Substitutions in a minibinder against a PqqD family protein

The target was a PqqD family protein from an Acidobacteriota bacterium, or possibly one domain of it. The site spanned a set of strands bearing nonpolar side chains, together with neighbouring helices and loops.

Target sequence: MQYFIRSESVVSRVIAGETLIIPVRKGVGDLASIYSLNPVATVIWQAIQQPCHKQEIVTAIEQEFAGDRQQIEHDVDSFLDEMHSAGLIAPVEPRALGVSA

Starting sequence of the 74-residue binder: HNHNISLPGEYEREIDMSPDELIRLAAKAFAEAKEELKQYEGLSPEEIAEILKKFMEGQKEIIERYLAKKAKRQ

Predicted starting complex, target first:
Amino acid sequence: MQYFIRSESVVSRVIAGETLIIPVRKGVGDLASIYSLNPVATVIWQAIQQPCHKQEIVTAIEQEFAGDRQQIEHDVDSFLDEMHSAGLIAPVEPRALGVSA
Amino acid sequence: HNHNISLPGEYEREIDMSPDELIRLAAKAFAEAKEELKQYEGLSPEEIAEILKKFMEGQKEIIERYLAKKAKRQ
């Protein structure tokens, strides 16, 4: 069971249901990189303002968009991997949530 | 570098907003991003300006896609 949260050093804004993200690293923003998220990815980004389990993310997408759940699960996995590789999200251990796991 | 991180497949979503309202909200988002960036130590005014230029270009692309999609639905 794995939870995800946004990285602390980002500036982001949502416009027309899409998201722009600017990483700020080591006191200096990365001027070479700005990330954009499409509408479905924006739903994920909004859900992980607080620690969020992958299945909750899938459910949030199902509530907003029509789609096959199994396909959504695969798309979410791919998206989360890409975001983690870019340093925009991090996994959260259940113990770090302040509750007994 | 502008990086698009998106889910494969196209999912439809209904947002109905006038062009004037969209422009006002984009201006507000830009101003808020500018104020937030000022709070990061180590960012020079020149660095903030470069970041905001890319942010504005990204907003323009999003708005243009939205308005084009809205016009087709007419």

All structures and binding effects described here, however plausible, were computed rather than measured. Each variant was made from, and compared with, the running best, initially the starting design. Substitutions always refer to the binder.

(1) I5M+L7M left predicted binding about the same. In the binder's N-terminal strand, M5 kept the backbone hydrogen bond to target S36 but exchanged target L37 and F79 for L88. In the following loop, M7 retained leucine's contacts and added target V76 and a backbone hydrogen bond to N38. Flexible, nonpolar methionine seemed acceptable at both positions, but the pair was not adopted.

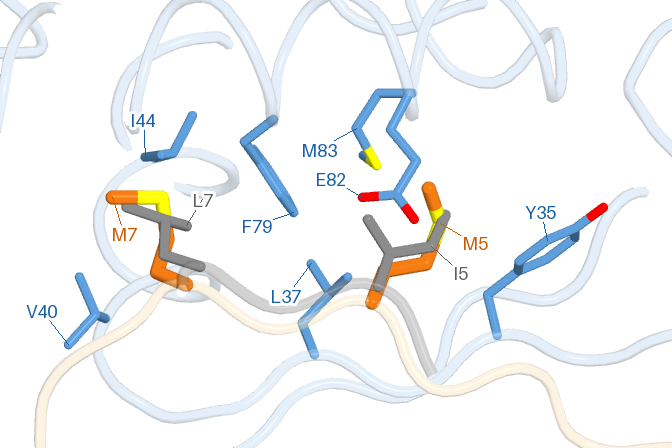
I5M+L7M, with old side chains in gray, new ones in orange and target residues, including Y35, V40 and F79, in blue. In every panel, a dashed line is a polar contact in that particular model; only those that persist from model to model count as bonds in the text.

(2) With E36I+I62K, the modelled interface deteriorated sharply. Position 36 in helix 1 lost its salt bridge to target R13, while position 62 in helix 2 gave up target I15 and L20 for a salt bridge to E18. The binder also shifted. Either removing a paired charge or placing one against a nonpolar patch could have been responsible.

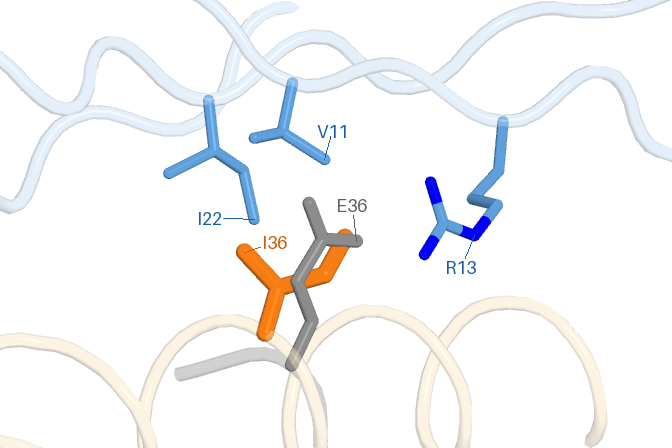
E36I with target V11, R13 and I22, the old binder laid onto the new pose.

(3) L7I+E50G was expected to neither help nor hurt. I7 met the same target residues as leucine, including V40, I44 and F79, and added a backbone hydrogen bond to N38, suggesting that this pocket tolerated different branching. E50 in helix 2 had only grazed target L31, so glycine removed little contact.

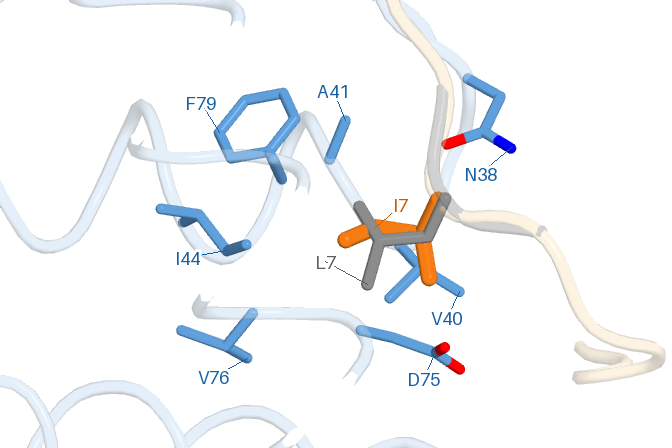
L7I with target N38, V40, I44 and F79.

(4) Expected affinity was essentially unchanged by L22F+E50Q. The larger F22 in helix 1 reached target I15 as well as A16, whereas Q50 made no lasting contact. The added aromatic surface brought no evident net benefit, and the starting design remained the running best.

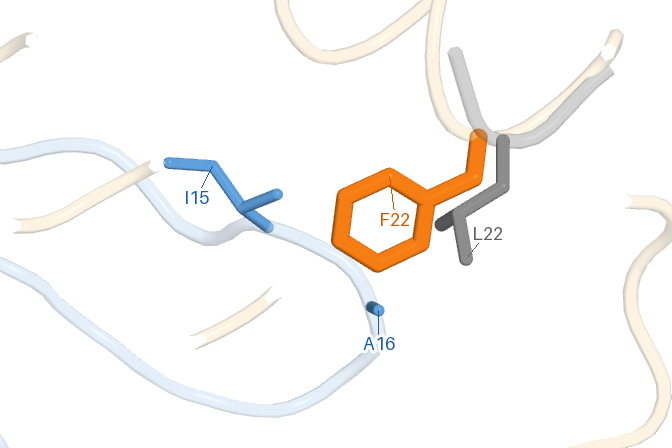
L22F beside target I15 and A16.

(5) L7M+Y40W made little difference to the modelled interface. M7 again extended to target V76. In the loop between the binder's helices, W40 stayed against target V24 but traded V11 for S9, so the bigger ring appeared only to relocate its packing.

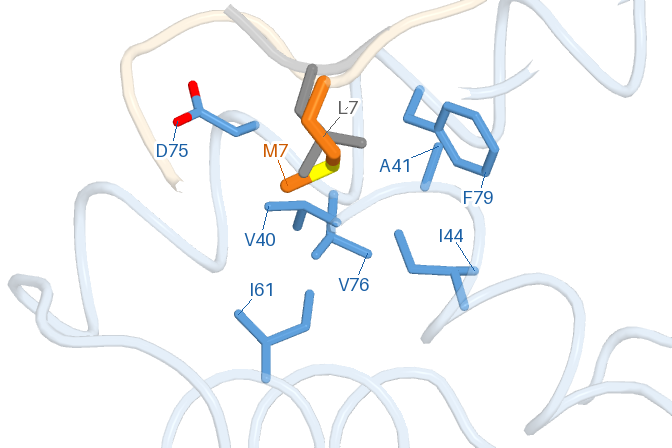
L7M with target V40, I44, V76 and F79.

(6) L7H+A33R was predicted to weaken binding greatly. The complex could not be modelled reliably, leaving only the earlier contacts as a guide. Polar histidine may have suited the largely nonpolar pocket around binder L7 poorly. Alternatively, arginine in helix 1 may have crowded or repelled target R13, which A33 had lightly brushed.

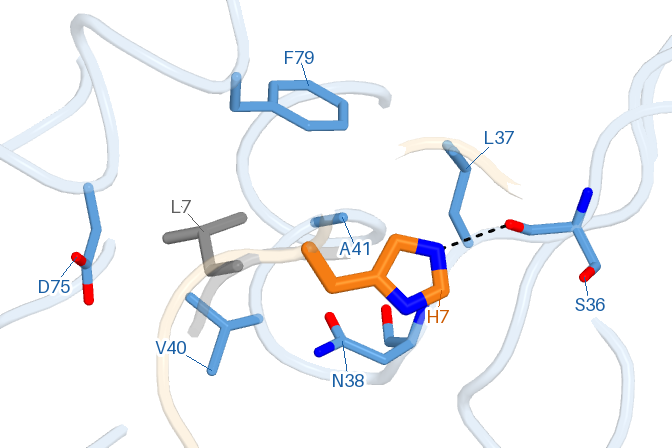
L7H with target N38, V40, A41 and F79.

(7) I5Y+R65Y was expected to reduce affinity. Y5 preserved the strand pairing with target S36 but lost F79, and Y65 in helix 2 replaced a salt bridge to target E18 with a glancing contact. New hydrogen bonds from binder Y40 to the target backbone at E8 and V10 apparently did not compensate. Since position 5 had lost F79 without net penalty in variant 1, the missing charge or the ring's bulk seemed a likelier cause.

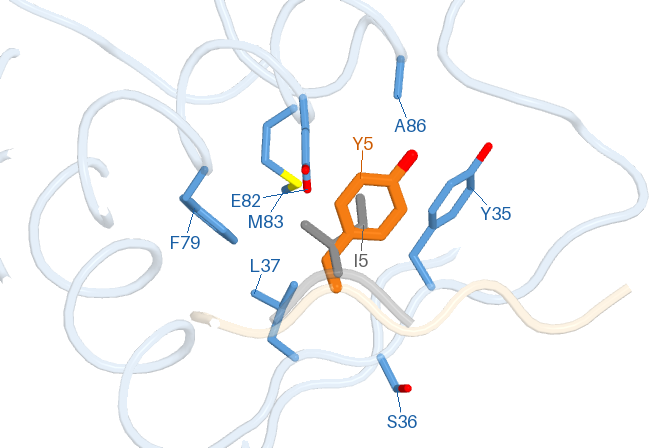
I5Y with target Y35, L37, F79 and M83.

(8) The modelled interface improved with K38E+G58E, which became the running best. In helix 2, G58 had scarcely reached target L20, whereas E58 rested against it. Glutamate offers methylene groups for packing and favors a helix more than glycine does, and either property could have contributed. Binder L37 also gained target I22. Position 38 in helix 1 had no stable contact before or after, although an effect of its charge reversal could not be excluded.

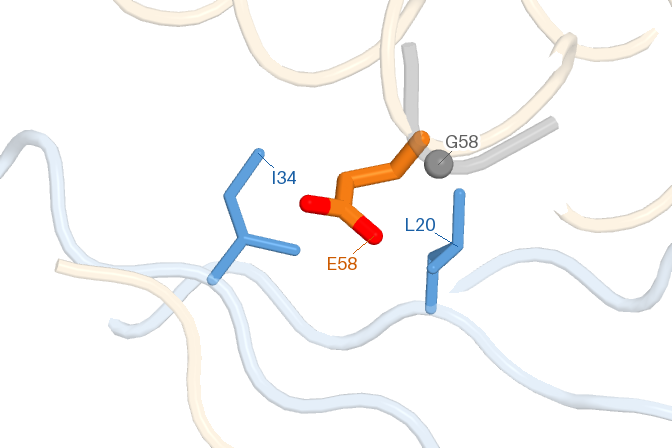
G58E beside target L20 and I34.

(9) I5T+I62Q was expected to hurt. The smaller T5 kept its backbone hydrogen bond but lost target Y35, and Q62 retained target L20 while losing I15 and E18. Both substitutions replaced isoleucine with a more polar residue, plausibly thinning the hydrophobic cover over the target's strands.

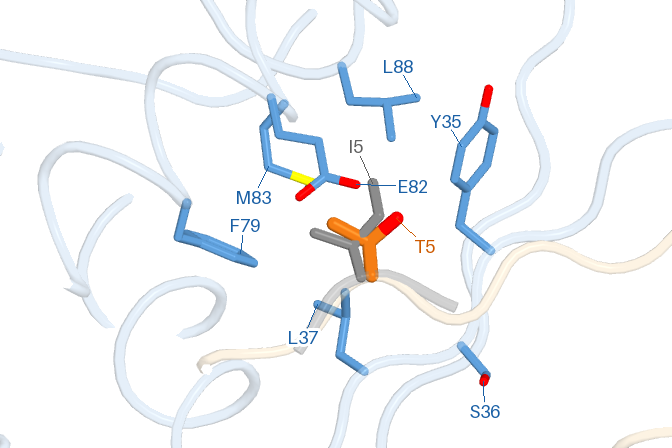
I5T with target Y35, S36, L37 and F79.

(10) I51A+K69R was predicted to strengthen binding and was carried forward. Both positions lay in helix 2, where A51 still met target I22 and L31 and R69 came marginally within reach of target E18. Farther away, binder L7 gained target V76, and binder E12 engaged target F65 and the backbone of A66. Alanine may have let the helix settle differently, but the local contacts did not clearly explain the gain.

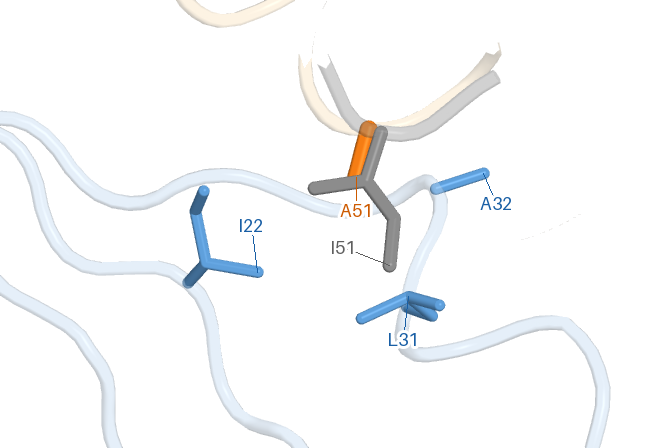
I51A with target I22, L31 and A32.

(11) A large reduction in affinity was expected for I15M+L37K. No dependable binding geometry emerged. Binder L37 in helix 1 had lain against target V11 and I22, where burying a charge would probably be costly. Binder I15, in a loop, had only skimmed target A16 and G17, making it the less likely cause, though the two were not separated.

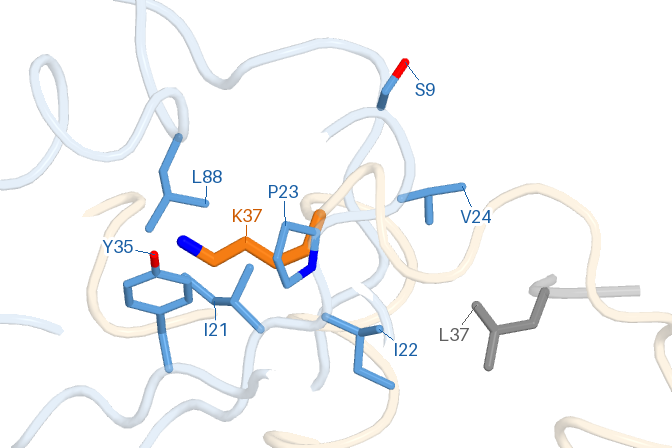
L37K, laid onto the earlier design's pose, with target S9, I22 and V24.

(12) With Y11N+F55L, predicted binding held roughly steady, and the running best was retained. In the loop after the binder's strand, N11 kept tyrosine's contacts with target P39 and F65. In helix 2, L55 lost target R13 but still covered L20, I22 and I34. Neither aromatic ring appeared essential in this combination.

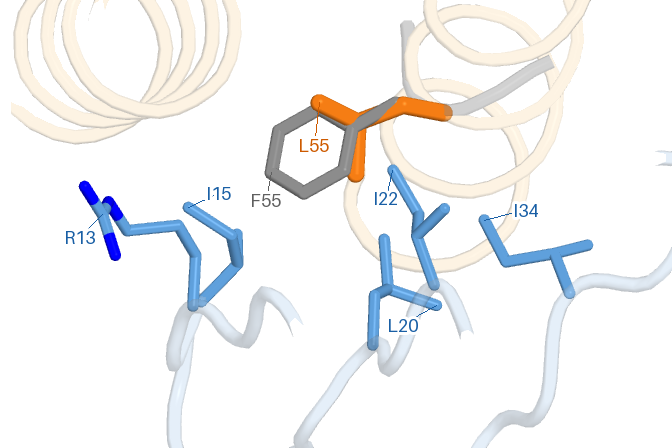
F55L with target R13, L20, I22 and I34.

(13) The modelled interface deteriorated markedly with L37I+Y66W. I37 kept target V11 but no longer reached I22, while W66 in helix 2 met target A16 as tyrosine had. The contacts gained by binder L7 and E12 in variant 10 also disappeared. Position 37 may have needed leucine's shape as well as its hydrophobicity, although the bulk of tryptophan could also have been at fault.

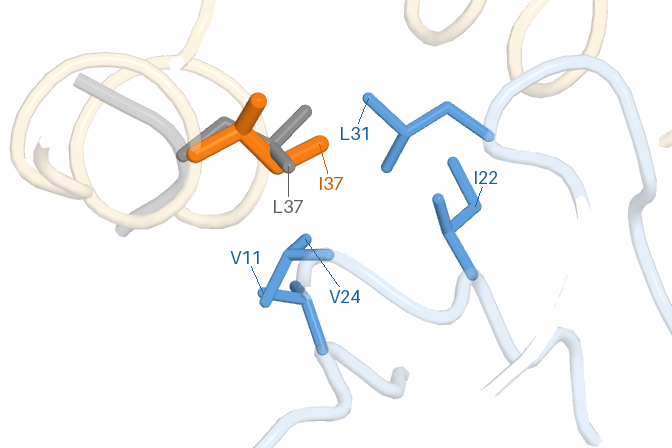
L37I with target V11, I22, V24 and L31.

(14) L7Q+L37D was expected to hurt severely. The binder could not be placed on the target with any certainty. One leucine had occupied the pocket lined by target V40, I44, V76 and F79, and the other had covered target V11 and I22. An amide and a carboxylate, both costly to remove from water, were probably poor replacements.

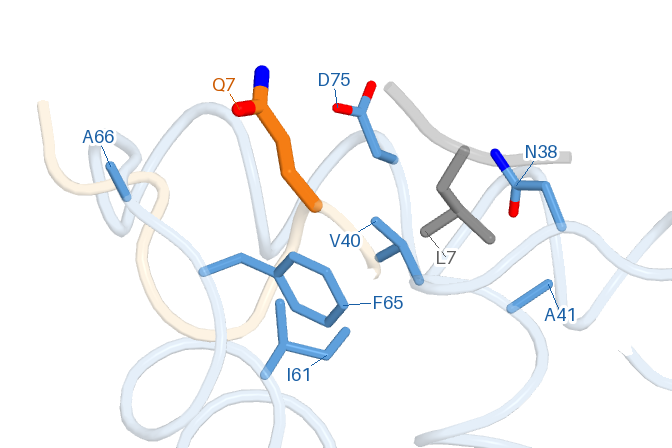
L7Q, laid onto the earlier design's pose, with target N38, V40, A41 and D75.

(15) Binding was predicted to weaken with E10M+E58D. The shorter D58 kept target L20 but lost I34, and loop residue M10 gave up faint contacts with target E64 and F65. Aspartate's reduced reach and lower helix propensity would fit the result of variant 8. However, binder L7, Y11 and E12 also lost contacts, so the loop substitution may have shared the blame.

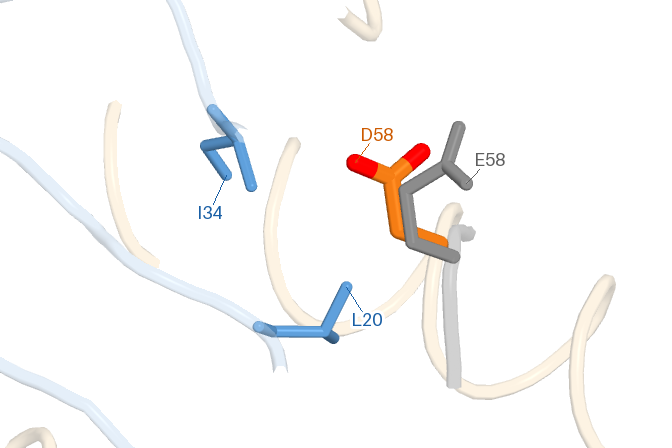
E58D beside target L20 and I34.

(16) I5M+R13N was expected to enhance affinity and became the running best. M5 kept the backbone bond to target S36 and its packing with target Y35, L37, E82 and M83, but lost F79. Binder R13 had lacked a stable partner, whereas N13 lightly touched target E64. In the same loop, the hydrogen bond to the backbone of target A66 passed from binder E12 to E10. Because I5M had brought no gain in variant 1, a loop adjustment was a plausible explanation, though neither substitution was tested alone.

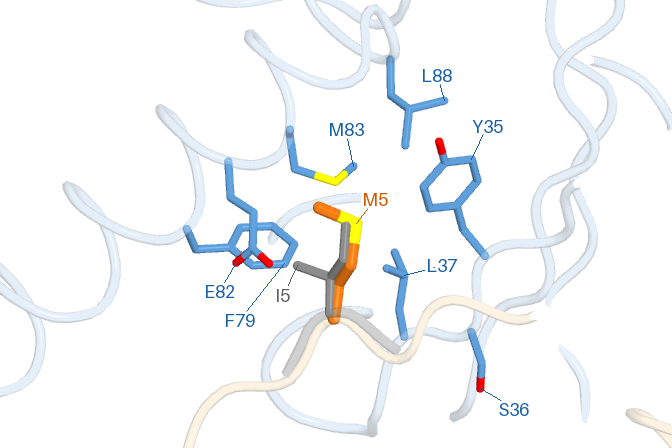
I5M with target Y35, L37, E82 and M83.

The best design overall was variant 16, which carried I5M+R13N+K38E+I51A+G58E+K69R. Its interface was modelled with confidence, and it was predicted to bind far more strongly than the starting design.

Final sequence: HNHNMSLPGEYENEIDMSPDELIRLAAKAFAEAKEELEQYEGLSPEEIAEALKKFMEEQKEIIERYLARKAKRQ

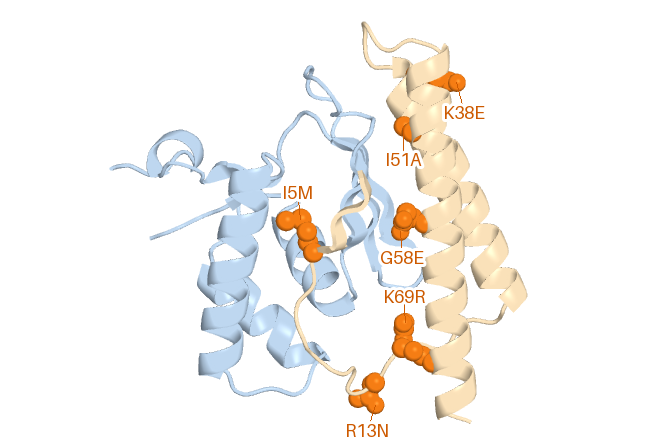
The final complex, with the target in pale blue, the binder in pale orange and side chains that differ from the start as orange spheres.

For this target, the predictions favored a binder that paired its N-terminal strand with the target backbone at A32, I34 and S36, ran a loop along target E64 to A66, and covered the target's strands with two helices. Because substitutions came in pairs, the preferences of single positions remained inferences. The favored nonpolar anchors were isoleucine or methionine at binder position 5, leucine or a similar side chain at 7, leucine at 37 against target V11 and I22, phenylalanine or leucine at 55, and isoleucine at 62. Alanine sufficed at 51, and glutamate appeared preferable to glycine or aspartate at 58. Around this core, binder E32 and E36 paired with target R13, and binder R65 and R69 with target E18. The predictions argued against polar or charged residues at binder positions 7, 37 and 62, tyrosine or threonine at 5, and removal of the salt bridges at 36 and 65. Arginine at 33, isoleucine at 37 and tryptophan at 66 also warranted caution.